# Refining a helical minibinder against PilT

The target is a protein from Pseudomonadota annotated as twitching motility protein PilT, and the sequence used here may be a single domain of it. The binding site spans several helices and their connecting loops, with a leucine-rich surface bordered by polar and charged side chains.

Target sequence: MSVVVMDASALLALLLKEPGAALVRSHLDDAAMTTVNLAEVVSYYAKQGLPRLSIEALLKPFPIEIIPVDIDLSYDAGMLRPLTLAGGLSLGDRCCLALARRMNRPALTGERRWPEIAEAAGVRVELIR

Starting binder, 67 residues: NAREEREKLIDVRLFAAEVLQEAIDRLGLDGRREAARTVAAIIKMAERGEFDEAMRSLRELREEVRQ

This is the structural model for those sequences.
């Protein structure tokens, strides 16, 4: 059962050995991530020219629960825009927050501005660093 | 045991990500693609339980990328 919802910055911190990587590793067995946030991680490697099968090999075995962004979650993420507009959160950020709110679990992120913004959305934020 | 093997596979993947990032930082497009294909093959070794060979192969690729 997942107890945190990761955004792309958290998973990338682990993959790139940035500060906070150890905390993210400790959550690999109990984290969820939306398909949109997965796409952001894939995009990081794809923009560097890496082939899809190699990216899949790298990412697939991590035991993170991947949650499709369905219609209801899409509306929830869209409705977060007015609450998060001043913070400049991307669509992927709002998908992460929407899932975290739905699950009543904290969002795990490397983005320092999230705690102030997520409070308006009713989501606790755990910073990895 | 199964827990130990899962941790070893995670270790291989994280080292693979490190080597892949070095390839991204140091090589042109063709070199990155070749390194990425090699990394994928090495991860398949680890999935078969060949963890020591996978780690050795990753160290060798890293040295090649660093040249």

All structures and mutation effects described here come from computation, and none has been measured in an experiment.

In the starting model, the binder's first helix lies across target Leu14, Leu15, Leu28, Leu58 and Phe62 and forms salt bridges with target Arg25. Its second helix meets the target from Gln48 to Leu58. Each trial mutates the working design, meaning the best binder so far, and is judged against it. Only an improvement is carried forward.

## The binder's tail and the face of helix 1

Trial 1 changes glutamine 67 to alanine, and bearing this mutation the binder is predicted to bind with about the same strength. Neither residue makes a lasting contact with the target from the end of the chain, so there is probably little to gain or lose.

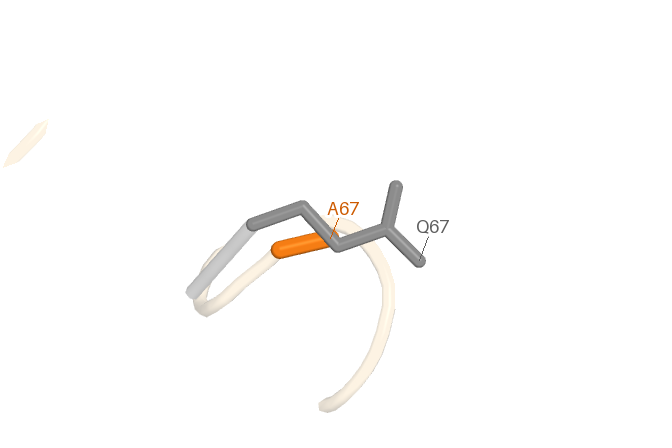
Glutamine 67 to alanine, with the old side chain gray and the new one orange; target residues, blue in close-ups, are too distant to be drawn. Only one of the repeated predictions is pictured each time, with dashes for its possible hydrogen bonds; the text counts only contacts that most of the models share.

In trial 2, should alanine 17 be changed to arginine, predicted recognition of the target deteriorates sharply. Binder Ala17 rests its methyl group against target Leu15 and Leu58, whereas the mutant cannot be placed reliably on the target. A long, charged side chain probably finds neither room nor a suitable partner among these leucines.

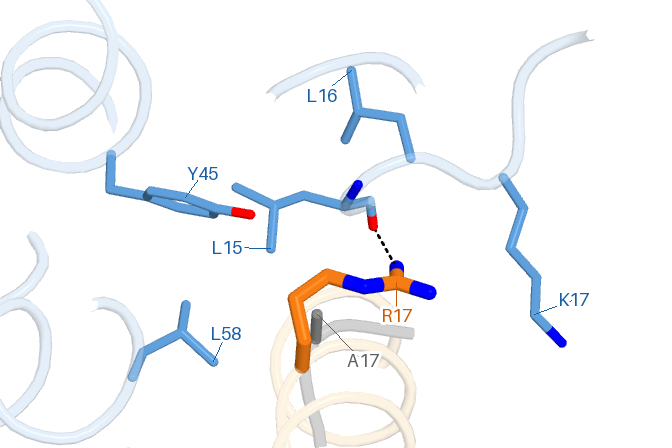
Alanine 17 to arginine, with target Leu15, Leu16, Lys17, Tyr45 and Leu58.

Trial 3 looks at isoleucine 10 to phenylalanine, and the prediction is reduced binding. Binder Ile10 touches target Leu28, and the ring keeps that contact while reaching target Phe62 and Pro63. The added contacts do not explain the loss, though the rigid ring may fit less comfortably.

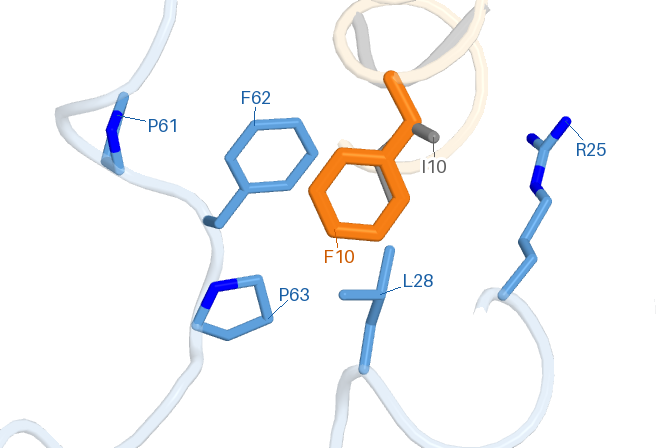
Isoleucine 10 to phenylalanine, with target Arg25, Leu28, Pro61, Phe62 and Pro63.

If leucine 14 is mutated to phenylalanine, as in trial 4, the binder is expected to bind less strongly. The binder's leucine nestles against target Leu14, Arg25 and Phe62. The ring keeps only the first of these and leans on target Lys17 instead. Binder Glu18 gains a salt bridge to that lysine, apparently too little to repay the lost packing.

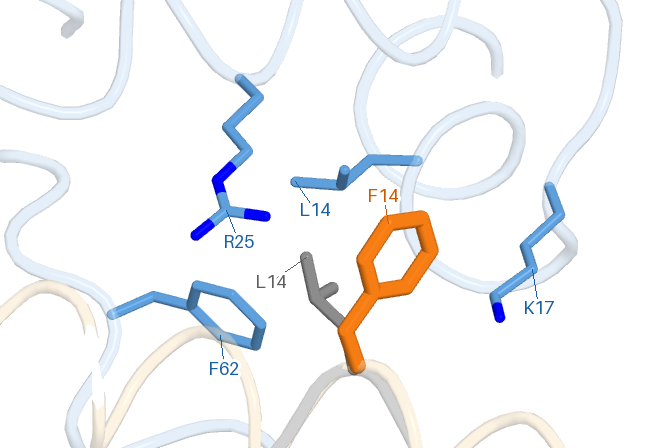
Binder leucine 14 to phenylalanine, with target Leu14, Lys17, Arg25 and Phe62.

## Across the two helices

Should the binder carry arginine 32 to leucine and glutamate 47 to alanine, as in trial 5, its predicted affinity falls. Binder Arg32 donates a hydrogen bond to the backbone of target Gln48. Leucine cannot do this and settles against target Leu50, which binder Ala36 ceases to touch. Position 47 loses only a glancing contact with target Pro61. The missing hydrogen bond is a plausible cause, but the two mutations are not separated.

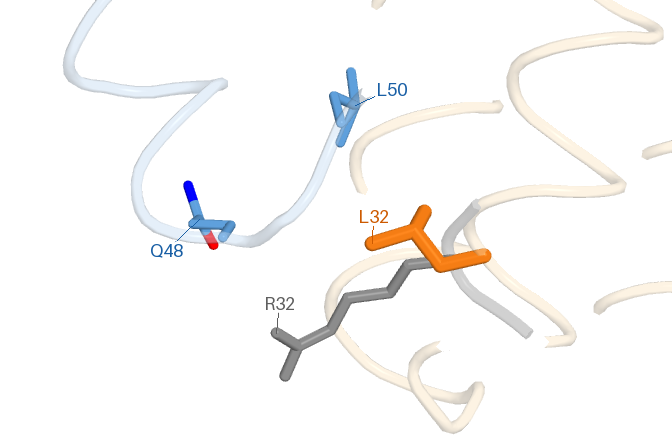
Arginine 32 to leucine, with target Gln48 and Leu50.

For trial 6, alanine 17 to leucine with arginine 32 to asparagine, the predicted outcome is a large loss of affinity. Binder Asn32 preserves the bond to target Gln48, and binder Leu17 adds contacts with target Tyr45 and Phe62. However, binder Gln21, Ile24 and Leu29 lose their packing against target Leu16, Tyr45 and Gly49, respectively. Read alongside trial 2, this suggests that bulk at position 17 props the interface open, though the asparagine may contribute.

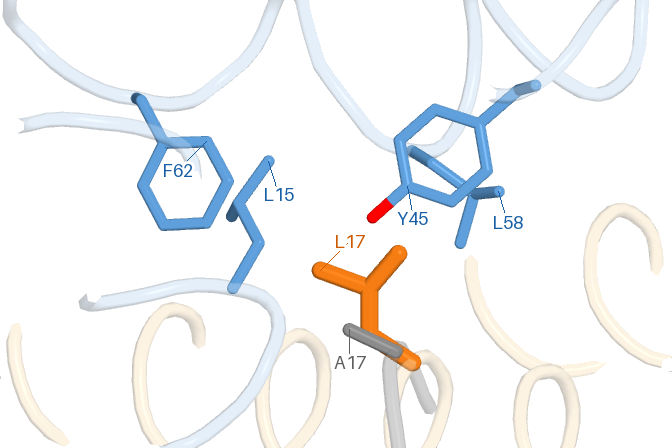
Alanine 17 to leucine, with target Leu15, Tyr45, Leu58 and Phe62.

Bearing arginine 13 to lysine and glutamate 34 to arginine, the binder of trial 7 is predicted to bind more strongly. Binder Lys13 keeps the arginine's contacts with target Pro61 and Phe62, adds packing against Leu58, and hydrogen bonds to the target backbone at Ala57 and Leu58. Backbone carbonyls at the end of a helix often welcome such a donor. Binder Ala36 also gains contact with target Pro51. Position 34 stays clear of the target before and after, but its charge reversal could still matter. Both mutations enter the working design.

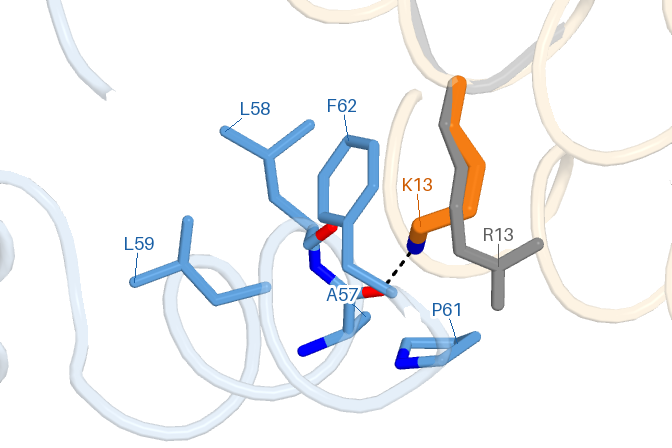
Arginine 13 to lysine, with target Ala57, Leu58, Leu59, Pro61 and Phe62.

## Around target Lys17 and Leu50

In trial 8, should isoleucine 10 be changed to valine and glutamate 18 to aspartate, predicted recognition continues essentially unaltered. Binder Val10 still reaches target Leu28, and Asp18 adds a salt bridge to the existing contact with target Lys17. Elsewhere, hydrogen bonds involving the backbone appear while binder Lys13, Ala17 and Gln21 each lose some packing. The gains and losses may cancel.

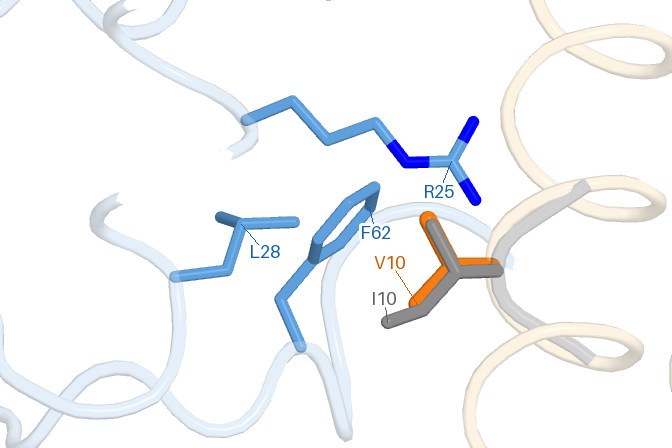
Isoleucine 10 to valine, with target Arg25, Leu28 and Phe62.

Trial 9 examines glutamate 18 to tryptophan, and the prediction is no real effect on binding. Like the glutamate, the tryptophan lies against target Lys17, and it adds a hydrogen bond to the backbone of target Leu14. Binder Ile10 gains target Pro63 as binder Ala36 loses Pro51. Tolerance of such different side chains suggests that position 18 has room to spare.

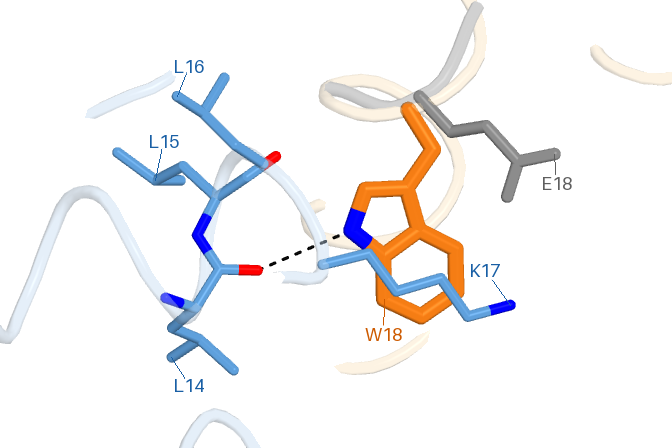
Glutamate 18 to tryptophan, with target Leu14, Leu15, Leu16 and Lys17.

If the binder takes leucine 20 to lysine and arginine 37 to aspartate, as in trial 10, it is expected to bind far less strongly. Binder Lys20 retains the leucine's contact with target Leu50 and bonds to the backbone of target Ser54, while binder Ala36 loses its own bond to Ser54 and its contact with Pro51. Position 37 goes from grazing target Ser54 to grazing Pro51. Placing a charge against a nonpolar surface may be costly, although neither mutation is tested alone.

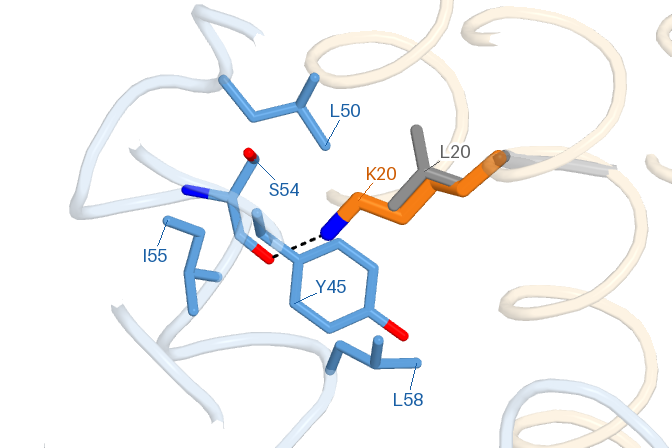
Leucine 20 to lysine, with target Tyr45, Leu50, Ser54, Ile55 and Leu58.

## Target Arg25 and the loops around the site

Should the binder carry glutamate 7 to aspartate, as in trial 11, its modelled affinity holds about steady. The shorter acid gives up the salt bridge with target Arg25 and only brushes it. That bridge seems dispensable, perhaps because binder Asp11 also pairs with this arginine.

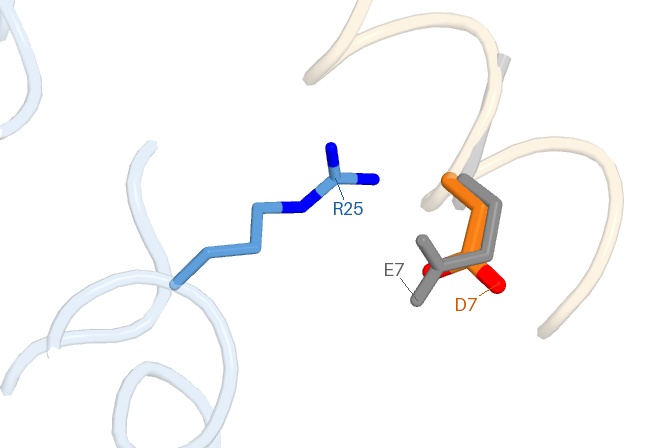
Glutamate 7 to aspartate, with target Arg25.

For trial 12, leucine 29 to tryptophan, the predicted outcome is little change in affinity. The ring keeps the leucine's contact with target Gly49 and extends to Gln48, while target Pro51 exchanges binder Ala36 for Arg33 as a partner. Covering more of this edge appears to bring no net benefit.

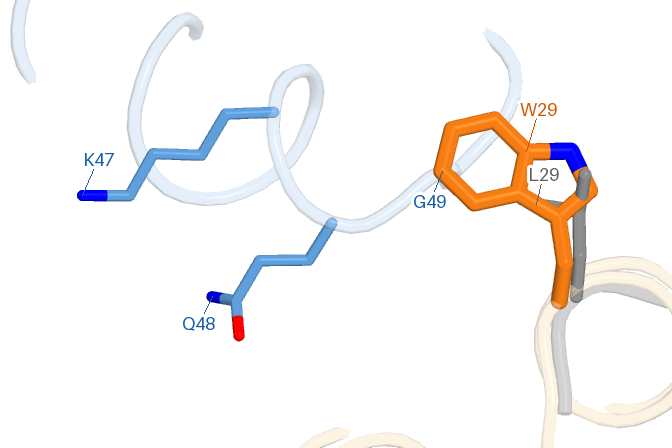
Leucine 29 to tryptophan, with target Lys47, Gln48 and Gly49.

Bearing leucine 14 to glutamine, the binder of trial 13 is predicted to bind less strongly. The glutamine still touches target Leu14 and forms hydrogen bonds to its backbone and to target Arg25. However, the leucine's packing against target Arg25 and Phe62 disappears, as does that of binder Glu18 against Lys17. A polar group must shed water to make such bonds, so they probably return less than the nonpolar contact they replace.

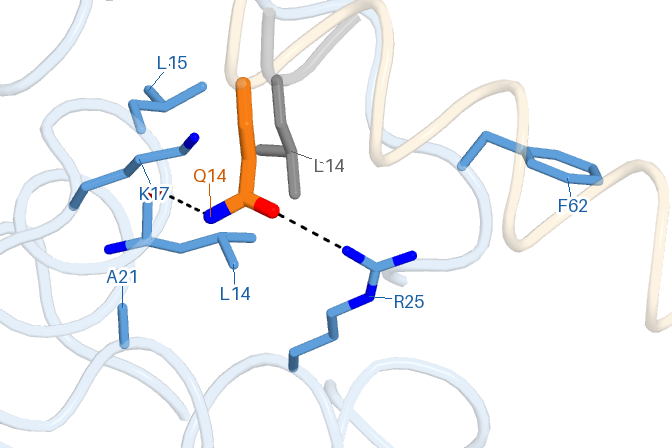
Binder leucine 14 to glutamine, with target Leu14, Lys17, Arg25 and Phe62 among its neighbours.

In trial 14, should arginine 37 be changed to tyrosine, recognition is expected to stay much the same. The arginine only skims target Ser54, whereas the tyrosine rests against target Pro51. Aromatic rings often pair well with proline, but this contact may be too peripheral to count.

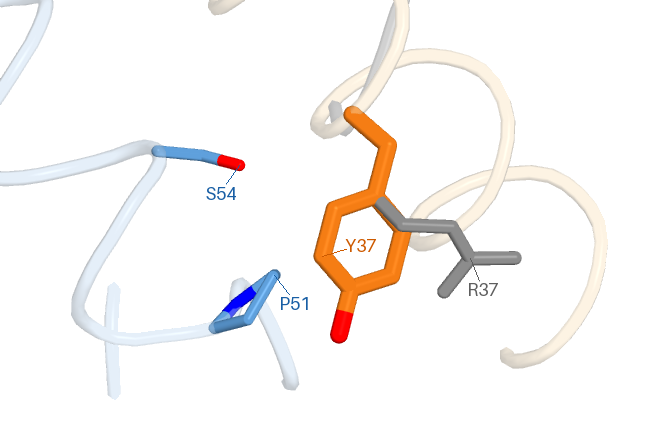
Arginine 37 to tyrosine, with target Pro51 and Ser54.

Trial 15 tests glutamate 47 to methionine, and predicted binding is about unchanged. Methionine turns a faint contact with target Pro61 into proper packing. Meanwhile binder Lys13 loses its hydrogen bond to target Ala57 and its packing against Leu58, which may offset the gain.

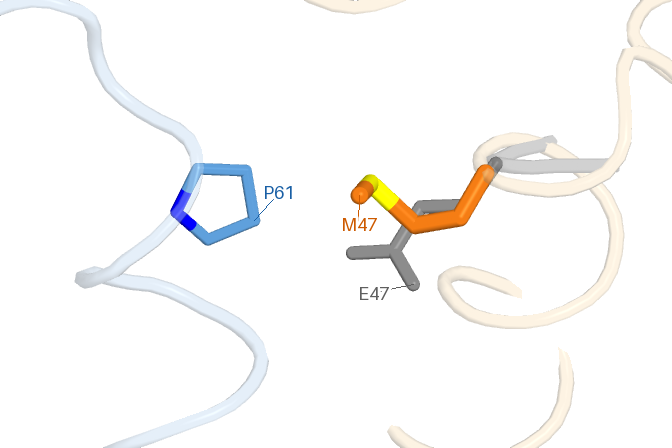
Glutamate 47 to methionine, with target Pro61.

If the binder takes leucine 14 to glutamate and arginine 33 to glycine, as in trial 16, it is computed to bind less strongly. Binder Glu14 forms a salt bridge with target Arg25 but, like the phenylalanine and glutamine before it, loses target Phe62. Glycine removes the hydrogen bond from binder Arg33 to the backbone of target Gly49 and may loosen the helix, and binder Leu29 also parts from Gly49. Either mutation could account for the loss.

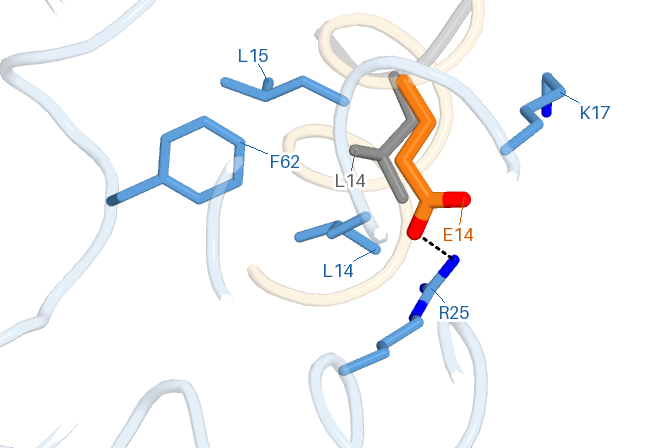
Binder leucine 14 to glutamate, with target Leu14, Leu15, Lys17, Arg25 and Phe62.

Should the binder carry arginine 32 to glutamine and arginine 37 to tyrosine, as in trial 17, its predicted affinity falls. Binder Tyr37 again lies against target Pro51, while Gln32 loses the backbone bond to target Gln48 and merely grazes Gln48 and Leu50. Because the tyrosine alone is neutral in trial 14, the glutamine is the likely cause.

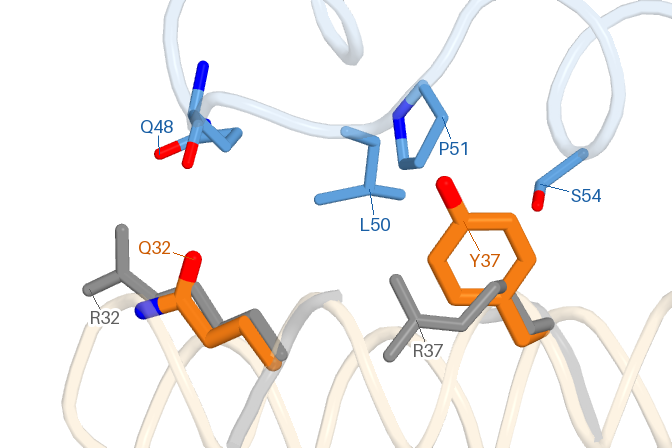
Arginine 32 to glutamine and arginine 37 to tyrosine, with target Gln48, Leu50, Pro51 and Ser54.

## Along helix 1, from target Pro61 to Tyr44

For trial 18, lysine 13 to leucine, the predicted outcome is a gain of affinity. Leucine keeps the contacts with target Pro61 and Phe62, yet gives up the lysine's backbone hydrogen bonds and its packing against target Leu58. Target Pro51 shifts from binder Ala36 to Arg33. The contacts alone do not explain the gain, but leucine may cover this nonpolar patch without the cost of partly burying a charge. Leu13 joins the working design.

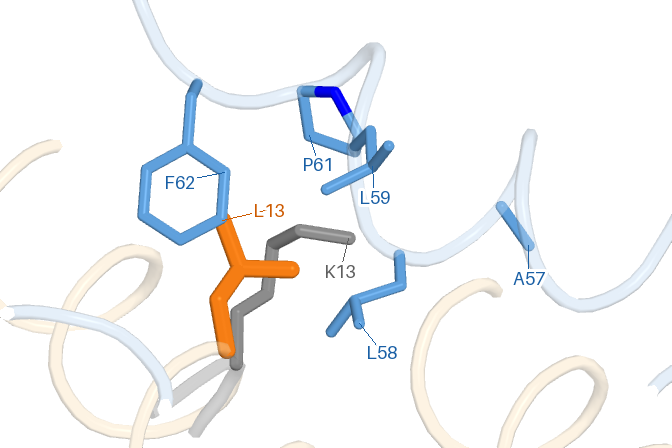
Lysine 13 to leucine, with target Ala57, Leu58, Leu59, Pro61 and Phe62.

Bearing leucine 9 to arginine and glutamine 21 to leucine, the binder of trial 19 is predicted to bind about as strongly as the working design. Position 9 loses a marginal contact with target Pro61. Binder Leu21 still meets target Leu16 but lacks the glutamine's hydrogen bond to Tyr44, and binder Arg33 leaves target Pro51. The Tyr44 bond appears dispensable, at least in this pairing.

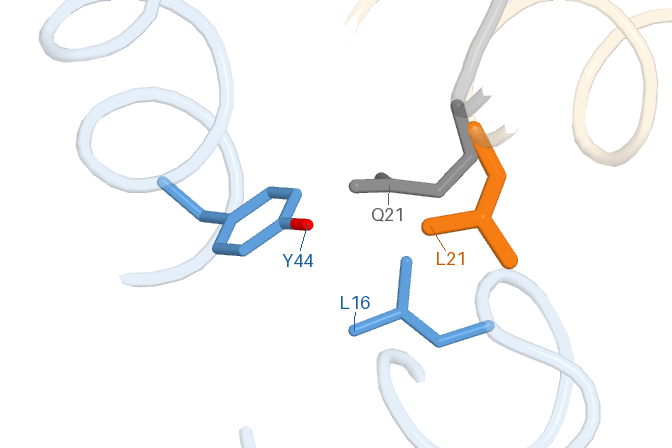
Glutamine 21 to leucine, with target Leu16 and Tyr44.

## The whole interface

The best design comes from trial 18, and its predicted binding is far better than that of the starting binder. It carries two mutations: arginine 13 to leucine, by way of lysine, and glutamate 34 to arginine.

Final binder sequence: NAREEREKLIDVLLFAAEVLQEAIDRLGLDGRRRAARTVAAIIKMAERGEFDEAMRSLRELREEVRQ

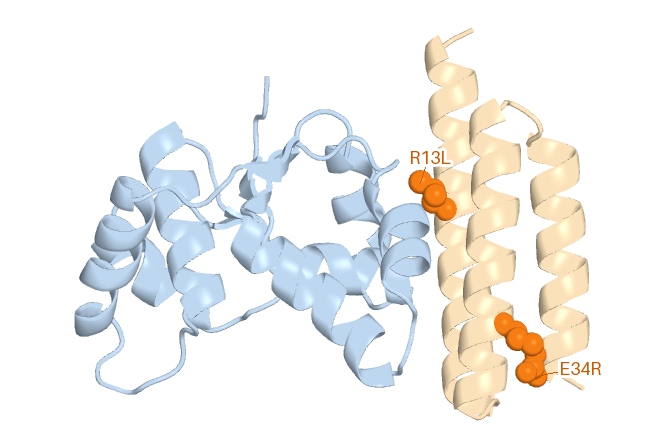
The final complex, with the target pale blue, the binder pale orange, and the mutated binder side chains Leu13 and Arg34 as orange spheres.

Against this target, the predictions favor a closely fitted aliphatic face on binder helix 1. That means isoleucine or valine at position 10 against target Leu28, leucine at 13 against Pro61 and Phe62, leucine at 14 reaching Phe62, and a small alanine at 17 against Leu15 and Leu58. On helix 2, they favor arginine at 32, bonded to the backbone of target Gln48. Keeping binder Leu20 and Arg33 also looks prudent, although that evidence comes from paired mutations.

Binder positions 7, 18, 29, 37, 47 and 67 accept the single mutations tried without predicted benefit. The changes to avoid are added bulk at 17, phenylalanine at 10 or 14, and polar side chains at 14 and probably 20, even when they offer a new hydrogen bond or salt bridge.